Researcher: The target is a LuxR family transcriptional regulator from an Enterorhabdus species, possibly one domain of it. Its sequence is: MLGEIGSQAEAGASTAGSADQLRLQCEAIANTYLLSKREAEVMFFLARGFKSSYVQEKLYVSEGTAKTHIRHIYRKLDVHSQQQLMRLVGTVEL

The starting design is an antibody Fv: VH: QVHLQQSGAELMKPGASVKISCKATGYSITDFAMEWVKQRPGHGLEWLGEIYIAEGIIHYNEKFKGKATFTTDTSSNTAYMQLSSLTSEDSAVYYCSRLTQALKESYWGQGTSVTVSS VL: DIVMTQATPSIPVTPGESVSISCRSNKSLVESDGDANLYWFLQRPGQSPRLLIFRLSRRGSGVPDRFSGSGSGTAFTLRISRVEAADVGIYFCLQDQQLPDTFGAGTKLELK

Structure prediction before any mutation:
């Protein structure tokens, strides 16, 4: 899934990996929209295309907890799908 | 301008089902979540759940799972809520709503009164 | 479920007064280091609810600055300075910290 985040490639291939750029873009968004530390962590998984089940596995959280974090991210960013989230992250210029 | 127009009042018999519509204008319902809220006099407001229409993800309040069912028709830009096996406890005003924090806005339908009587 | 308590069902007020409306939760509405996940809505007579405050203290669009929200992780206050006749109605707090979202029972603001 990480390689499927493709709409941002135009801005400049740097020697840094696309995951490094994506991490900085997510950090900028988390600061702008005042996400909690946990929300920012979950958002970075979502921005890489991972789904709730992977978030549950990697962060050792229940389905209910993952669901709650995703709802908070969506409401705070005013995105209502993972596709919208990935588009928003992709618009960040560093 | 965003507007949510709900269907009209319903007089229902116990045991029946009713389907309430919420037609959106001014935006595509696939772009936002839609929420449903129940209001009974003396019982305040109860959140029934929400639907993320683009992803087809629904979060029901567990109290109303099996009672309320959320569906959509994207071609008519309309969200629906069906209430099944009606009892007097289901007599209430029901709202659809859309809340956006980044835009600092909420939009609510005008409410649909459901009255269940024998 | 998180229980939201608005202990005062009604507050009589005269236009021009300042008033505070309280709401408490039985669990923290702060995950770790953010604003409390707390809203305030006003429902005027015969109308649908309207957003006043989200994320503890942020005003909704078009909400005048005489409305302010404050609080801790479990105790919250909506302050209305210089109350106007148009402010009468029922005020609800709402939490979205944890599913399901839950409302307080409401506090009615009414003219003396």
């Amino acid at each position: 899934m990480l390689g499927e985040i493709g709409s941002q490639a135009e801005a400049g291939a740097s020697t840094a990996g696309s995951a490094d750029q994506l991490r900085l873009q997510c950090e900028a968004i988390a600061n702008t929209y005042l996400l909690s530390k946990r929300e920012a962590e979950v958002m970075f998984f979502l921005a890489r295309g991972f789904k709730s089940s992977y978030v549950q596995e990697k962060l050792y959280v229940s389905e209910g907890t993952a669901k709650t974090h995703i709802r908070h991210i969506y409401r705070k960013l005013d995105v209502h799908s993972q596709q919208q989230l990935m588009r928003l992250v992709g618009t960040v210029e560093l | 301008q965003v507007h949510l127009q709900q269907s009209g009042a319903e007089l229902m018999k116990p045991g029946a089902s009713v389907k309430i519509s919420c037609k959106a204008t001014g935006y595509s319902i696939t772009d936002f979540a839609m929420e449903w809220v129940k209001q009974r006099p003396g019982h305040g407001l109860e959140w029934l759940g929400e639907i993320y229409i683009a992803e087809g993800i629904i979060h029901y309040n567990e109290k109303f799972k099996g009672k309320a069912t959320f569906t959509t028709d994207t071609s008519s830009n309309t969200a629906y809520m069906q209430l099944s096996s009606l009892t007097s406890e289901d007599s209430a005003v029901y709202y659809c709503s859309r809340l956006t924090q980044a835009l600092k806005e909420s939009y609510w339908g005008q409410g649909t009164s459901v009255t269940v009587s024998s | 479920d998180i229980v939201m308590t608005q202990a005062t069902p009604s507050i009589p007020v005269t236009p021009g007064e300042s008033v505070s409306i309280s709401c408490r939760s039985n669990k923290s509405l702060v995950e770790s280091d953010g604003d409390a996940n707390l809203y305030w809505f006003l429902q005027r007579p015969g109308q649908s609810p309207r957003l006043l405050i989200f994320r503890l203290s942020r005003r909704g669009s078009g909400v005048p600055d005489r409305f302010s929200g404050s609080g801790s992780g479990t105790a919250f206050t909506l302050r209305i300075s210089r109350v106007e006749a148009a402010d009468v109605g029922i005020y609800f707090c709402l939490q979205d910290q944890q599913l399901p979202d839950t409302f307080g029972a409401g506090t009615k603001l009414e003219l003396k």

How does it sit?

Modeller: The structures and binding changes here are all computed, not measured. Numbering is sequential along each chain; antibody residues are labelled heavy or light, and unlabelled ones are the target's.

Heavy E35, heavy E50, light D96 and light D101 form salt bridges around the target's helical R71 and R75. The heavy loops also cover Y74, D78 and H80, while the light loops reach H72 and K76.

Researcher: What about heavy E50→Y/Q101→E? Heavy E50 pairs with both arginines, and heavy Q101 rests against R75.

Modeller: Predicted affinity falls sharply, and no reliable binding arrangement emerges. Losing a central acid may be responsible, though the mutations aren't separated.

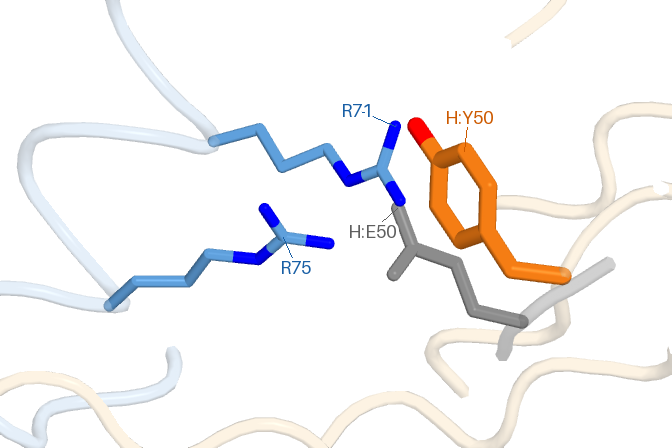
Heavy E50→Y beside target R71 and R75, with the old side chain gray, the new one orange and target residues blue. Throughout, dashed lines are the polar contacts of just the one model drawn; the text goes by what most predictions agree on, which may be fewer bonds.

Researcher: And light N37→W/D96→E? Light N37 grazes H72 and K76; light D96 pairs with R75 and hydrogen-bonds to H72 through its own backbone.

Modeller: Predicted affinity rises greatly, making this the best design so far. The tryptophan lies against H72, R75 and K76, and the glutamate adds a salt bridge to R71. Broader packing and longer reach probably outweigh contacts lost by heavy T100 and light R55.

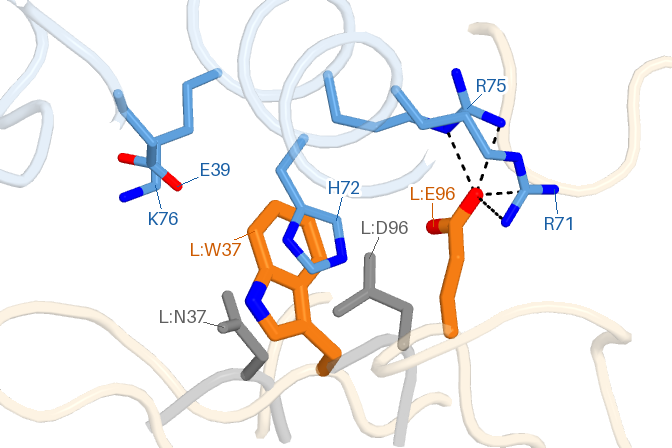
Light N37→W/D96→E with target R71, H72, R75 and K76.

Researcher: Building on that, heavy F32→Y/E55→D/Q101→S? Heavy F32 touches H80, heavy E55 contacts Y74, S81 and the Q82 backbone, and heavy Q101 now only skims R75 and D78.

Modeller: Predicted affinity increases, so all three carry forward. The tyrosine stays against H80, the aspartate keeps S81 and Q82 but loses the Y74 hydrogen bond, and the serine brushes D78. Heavy Y52 gains a hydrogen bond to R75. These contacts don't clearly explain the gain.

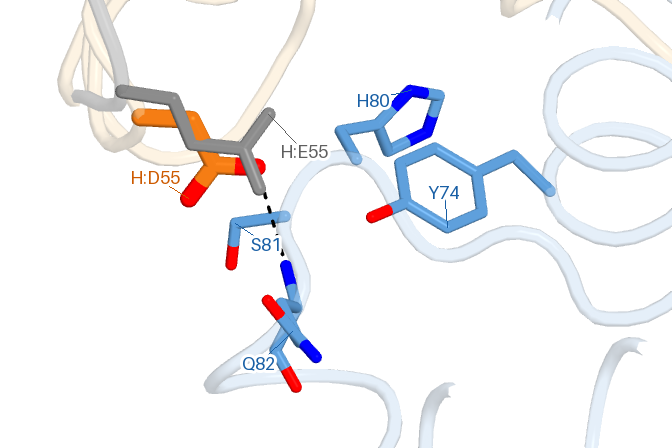
Heavy E55→D with target Y74, S81 and Q82.

Researcher: What of heavy D55→S/light W37→H? The aspartate holds S81 and Q82, and the tryptophan covers H72, R75 and K76.

Modeller: Predicted affinity is much lower, with no dependable placement on the target. A smaller ring may cover too little, or serine may lose the hydrogen bond to the Q82 backbone.

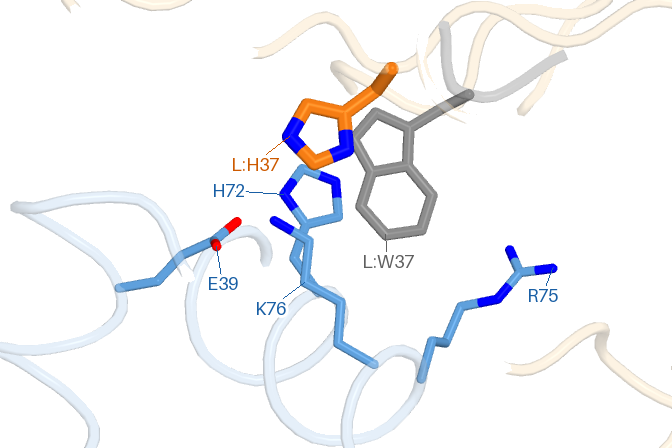
Light W37→H with target H72, R75 and K76.

Researcher: Heavy Y52→E/L103→R? Heavy Y52 leans on Y74 and bonds to R75, while heavy L103 touches D78.

Modeller: This candidate is predicted to impair binding severely. The arginine pairs with D78 and the glutamate still meets Y74, but heavy positions 52 and 100 lose their hydrogen bonds to R75. The new salt bridge apparently cannot make up for the missing ring.

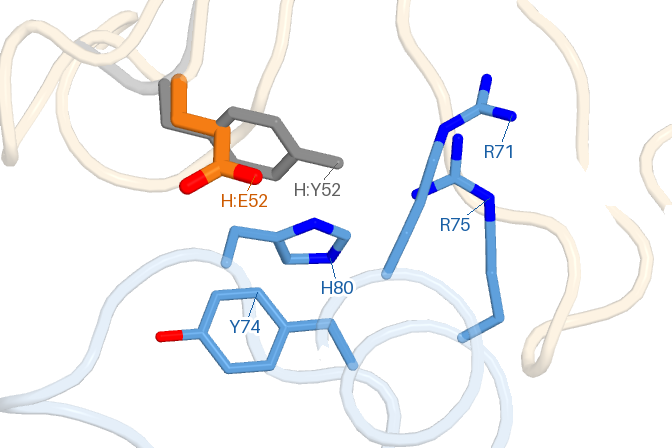
Heavy Y52→E with target Y74, R75 and H80.

Researcher: Light S32→E/D101→P? The serine brushes S36, and the aspartate pairs with R71.

Modeller: Predicted affinity is about unchanged, and neither is kept. The glutamate finds no lasting partner, and proline hardly reaches R71. Heavy E35 picks up a salt bridge to R71, perhaps compensating.

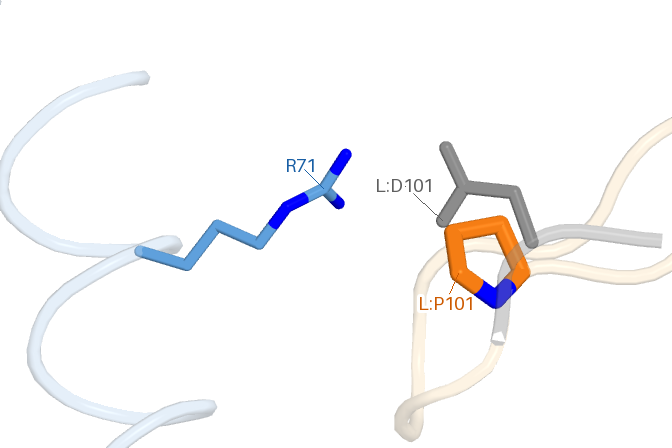
Light D101→P beside target R71.

Researcher: How does heavy D31→N/Y52→K fare? The backbone of heavy D31 bonds to Q84, and heavy Y52 engages Y74 and R75.

Modeller: Predicted affinity decreases steeply. Both new residues make only glancing contacts, and heavy T100 loses its bond to R75. Lysine plausibly suits this spot poorly, bringing positive charge toward the arginines and no ring.

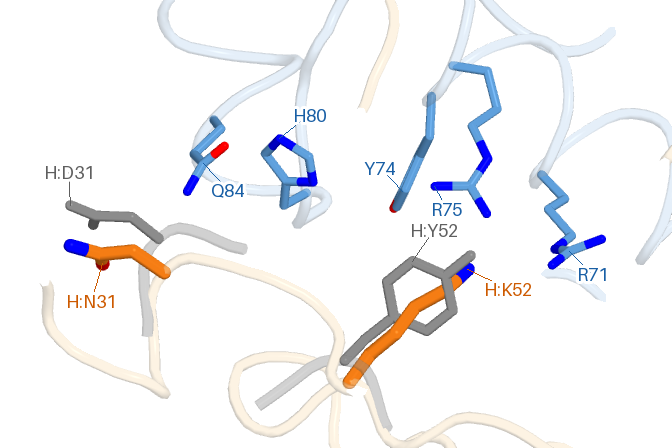
Heavy D31→N/Y52→K with target R71, Y74, H80 and Q84.

Researcher: Consider heavy E35→I/heavy S101→F/light E96→M. Heavy E35 skims both arginines, heavy S101 skims D78, and light E96 forms salt bridges to both arginines.

Modeller: Predicted affinity falls. Phenylalanine meets R75, isoleucine has no stable contact, and methionine keeps only the backbone bond to H72. Removing acids beside the arginines is the likely cost.

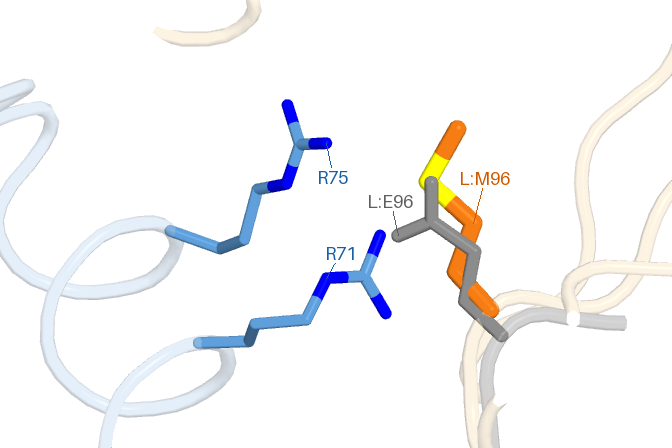
Light E96→M with target R71 and R75.

Researcher: Heavy A54→L/light S32→A? The original residues just reach S81 and S36, respectively.

Modeller: Predicted affinity holds roughly level, so the best design so far stands. Leucine settles against S81 and Q83, while alanine makes no consistent contact. Extra packing here seems to add little.

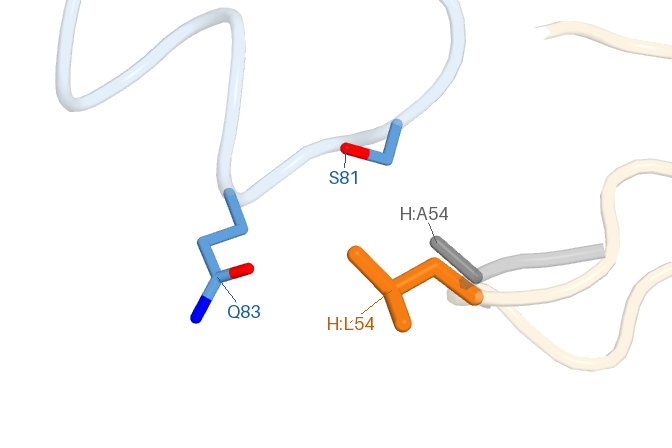
Heavy A54→L with target S81 and Q83.

Researcher: And heavy A54→L/heavy D55→Y/light D33→L? The alanine grazes S81, heavy D55 holds S81 and Q82, and light D33 brushes L34 and K76.

Modeller: Predicted affinity is far lower, and the complex cannot be modelled with confidence. Heavy L54 is tolerated in the previous candidate, so suspicion falls on replacing the aspartates.

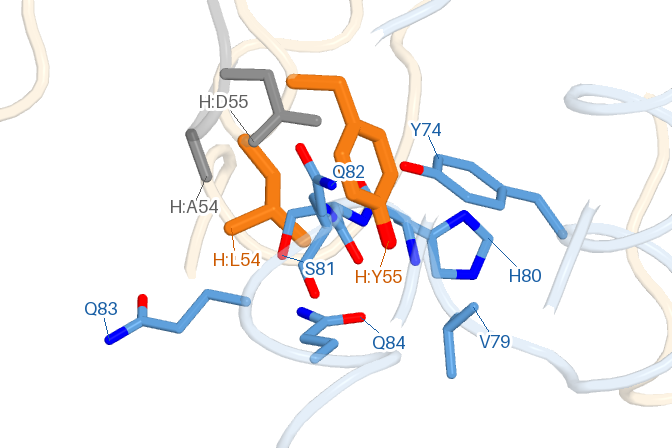
Heavy A54→L/D55→Y laid onto the earlier design's pose, near target S81, Q82 and Q83.

Researcher: What about heavy Y52→A/light S32→W? The tyrosine contacts Y74 and R75, and the serine skims S36.

Modeller: Predicted affinity falls a long way. Tryptophan spreads over L34, L35 and S36, but alanine loses steady contact with the target. That added surface apparently cannot replace the tyrosine's packing.

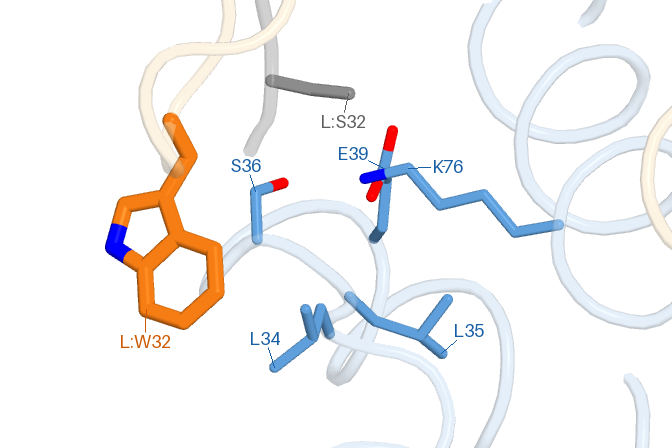
Light S32→W with target L34, L35 and S36.

Researcher: At those same positions, with the same initial contacts, heavy Y52→I/light S32→D?

Modeller: Predicted affinity decreases. Isoleucine only grazes H80, and aspartate has no regular partner. A branched hydrophobic side chain seems a poor substitute for a flat ring against Y74.

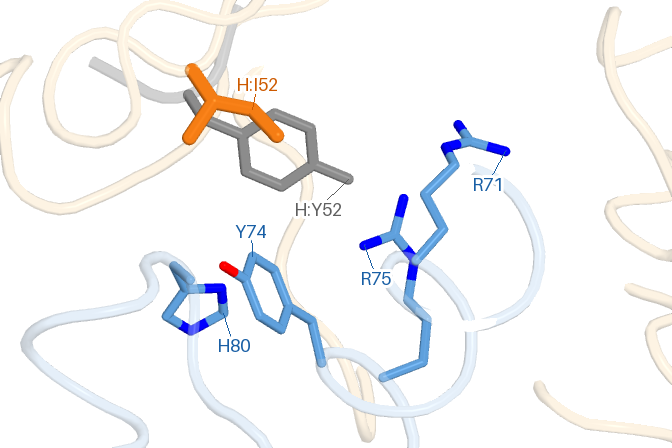
Heavy Y52→I with target Y74, R75 and H80.

Researcher: Heavy Y52→F/light S32→G/light W37→Y? This changes that pair again, plus the tryptophan over H72, R75 and K76.

Modeller: The combination is predicted to impair binding greatly. Phenylalanine rests on Y74 and H80 without bonding to R75, and glycine has no stable contact. Light Y37 keeps H72 and bonds to E39, but gives up packing against R75 and K76. Either that loss or the missing hydroxyl at heavy 52 could matter, as could glycine's flexibility.

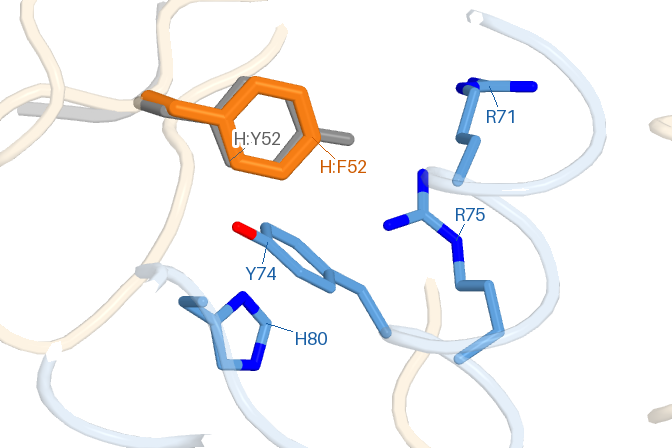
Heavy Y52→F with target Y74, R75 and H80.

Researcher: Heavy D55→I/L103→D? The aspartate contacts S81 and Q82, and the leucine lies against D78.

Modeller: Predicted affinity is much lower, with no trustworthy pose to inspect. Isoleucine's side chain cannot hydrogen-bond, and an acid near D78 may be repelled.

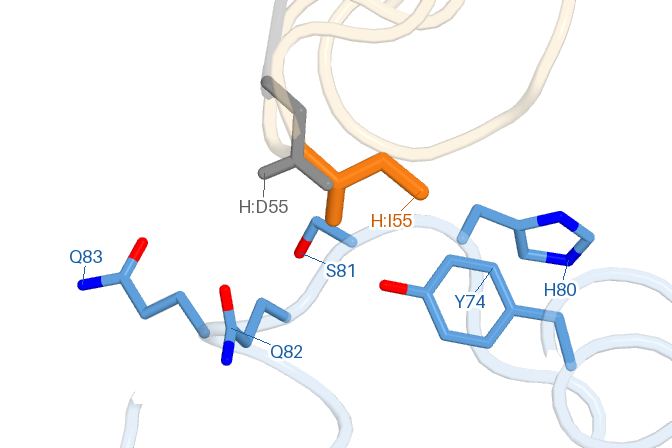
Heavy D55→I laid onto the earlier design's pose, near target S81 and Q82.

Researcher: Heavy L99→F/T100→S? The leucine has no lasting target contact, and the threonine bonds to R75.

Modeller: Predicted affinity is higher, and both mutations are kept. Phenylalanine presses against R75, and serine bonds to D78. Hydrogen bonds also form from the backbone of heavy A33 to H80 and from heavy S101 to the R75 backbone, although heavy Y52 loses its bond to R75 and heavy L103 leaves D78. Together the mutations probably seat the loop better.

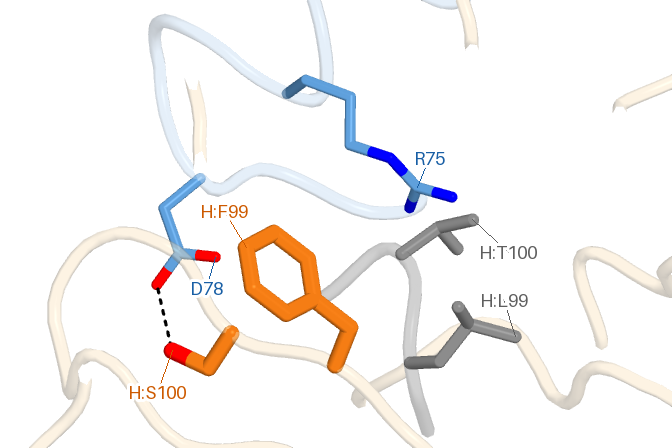
Heavy L99→F/T100→S with target R75 and D78, the old binder laid onto the new pose.

Researcher: Which design is best overall?

Modeller: The one carrying heavy F32→Y/E55→D/L99→F/T100→S/Q101→S and light N37→W/D96→E. Its predicted affinity is far higher than the starting design's, and its interface is confidently modelled.

Its sequence is: VH: QVHLQQSGAELMKPGASVKISCKATGYSITDYAMEWVKQRPGHGLEWLGEIYIADGIIHYNEKFKGKATFTTDTSSNTAYMQLSSLTSEDSAVYYCSRFSSALKESYWGQGTSVTVSS VL: DIVMTQATPSIPVTPGESVSISCRSNKSLVESDGDAWLYWFLQRPGQSPRLLIFRLSRRGSGVPDRFSGSGSGTAFTLRISRVEAADVGIYFCLQEQQLPDTFGAGTKLELK

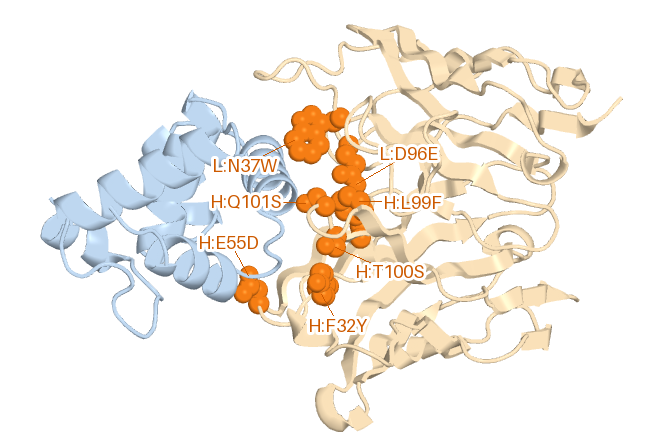
The final complex, with the target pale blue, the binder pale orange and side chains that differ from the start as orange spheres.

Researcher: What does this target want from a binder?

Modeller: The predictions favor acids around R71 and R75, at heavy 35, heavy 50 and light 96, where glutamate reaches both arginines. They favor aromatic packing alongside: light W37 across H72, R75 and K76, heavy F99 on R75, and heavy Y52 on Y74 and H80. Short polar side chains suit the stretch from D78 to Q82, with serines at heavy 100 and 101 and aspartate at heavy 55.

The predictions argue against stripping out the central acids, shrinking light W37, or replacing heavy Y52 or heavy D55. Heavy 54, light 32 and light 101 look more tolerant, though changes there bring no evident gain. Since the mutations come in groups, each position's preference remains an inference.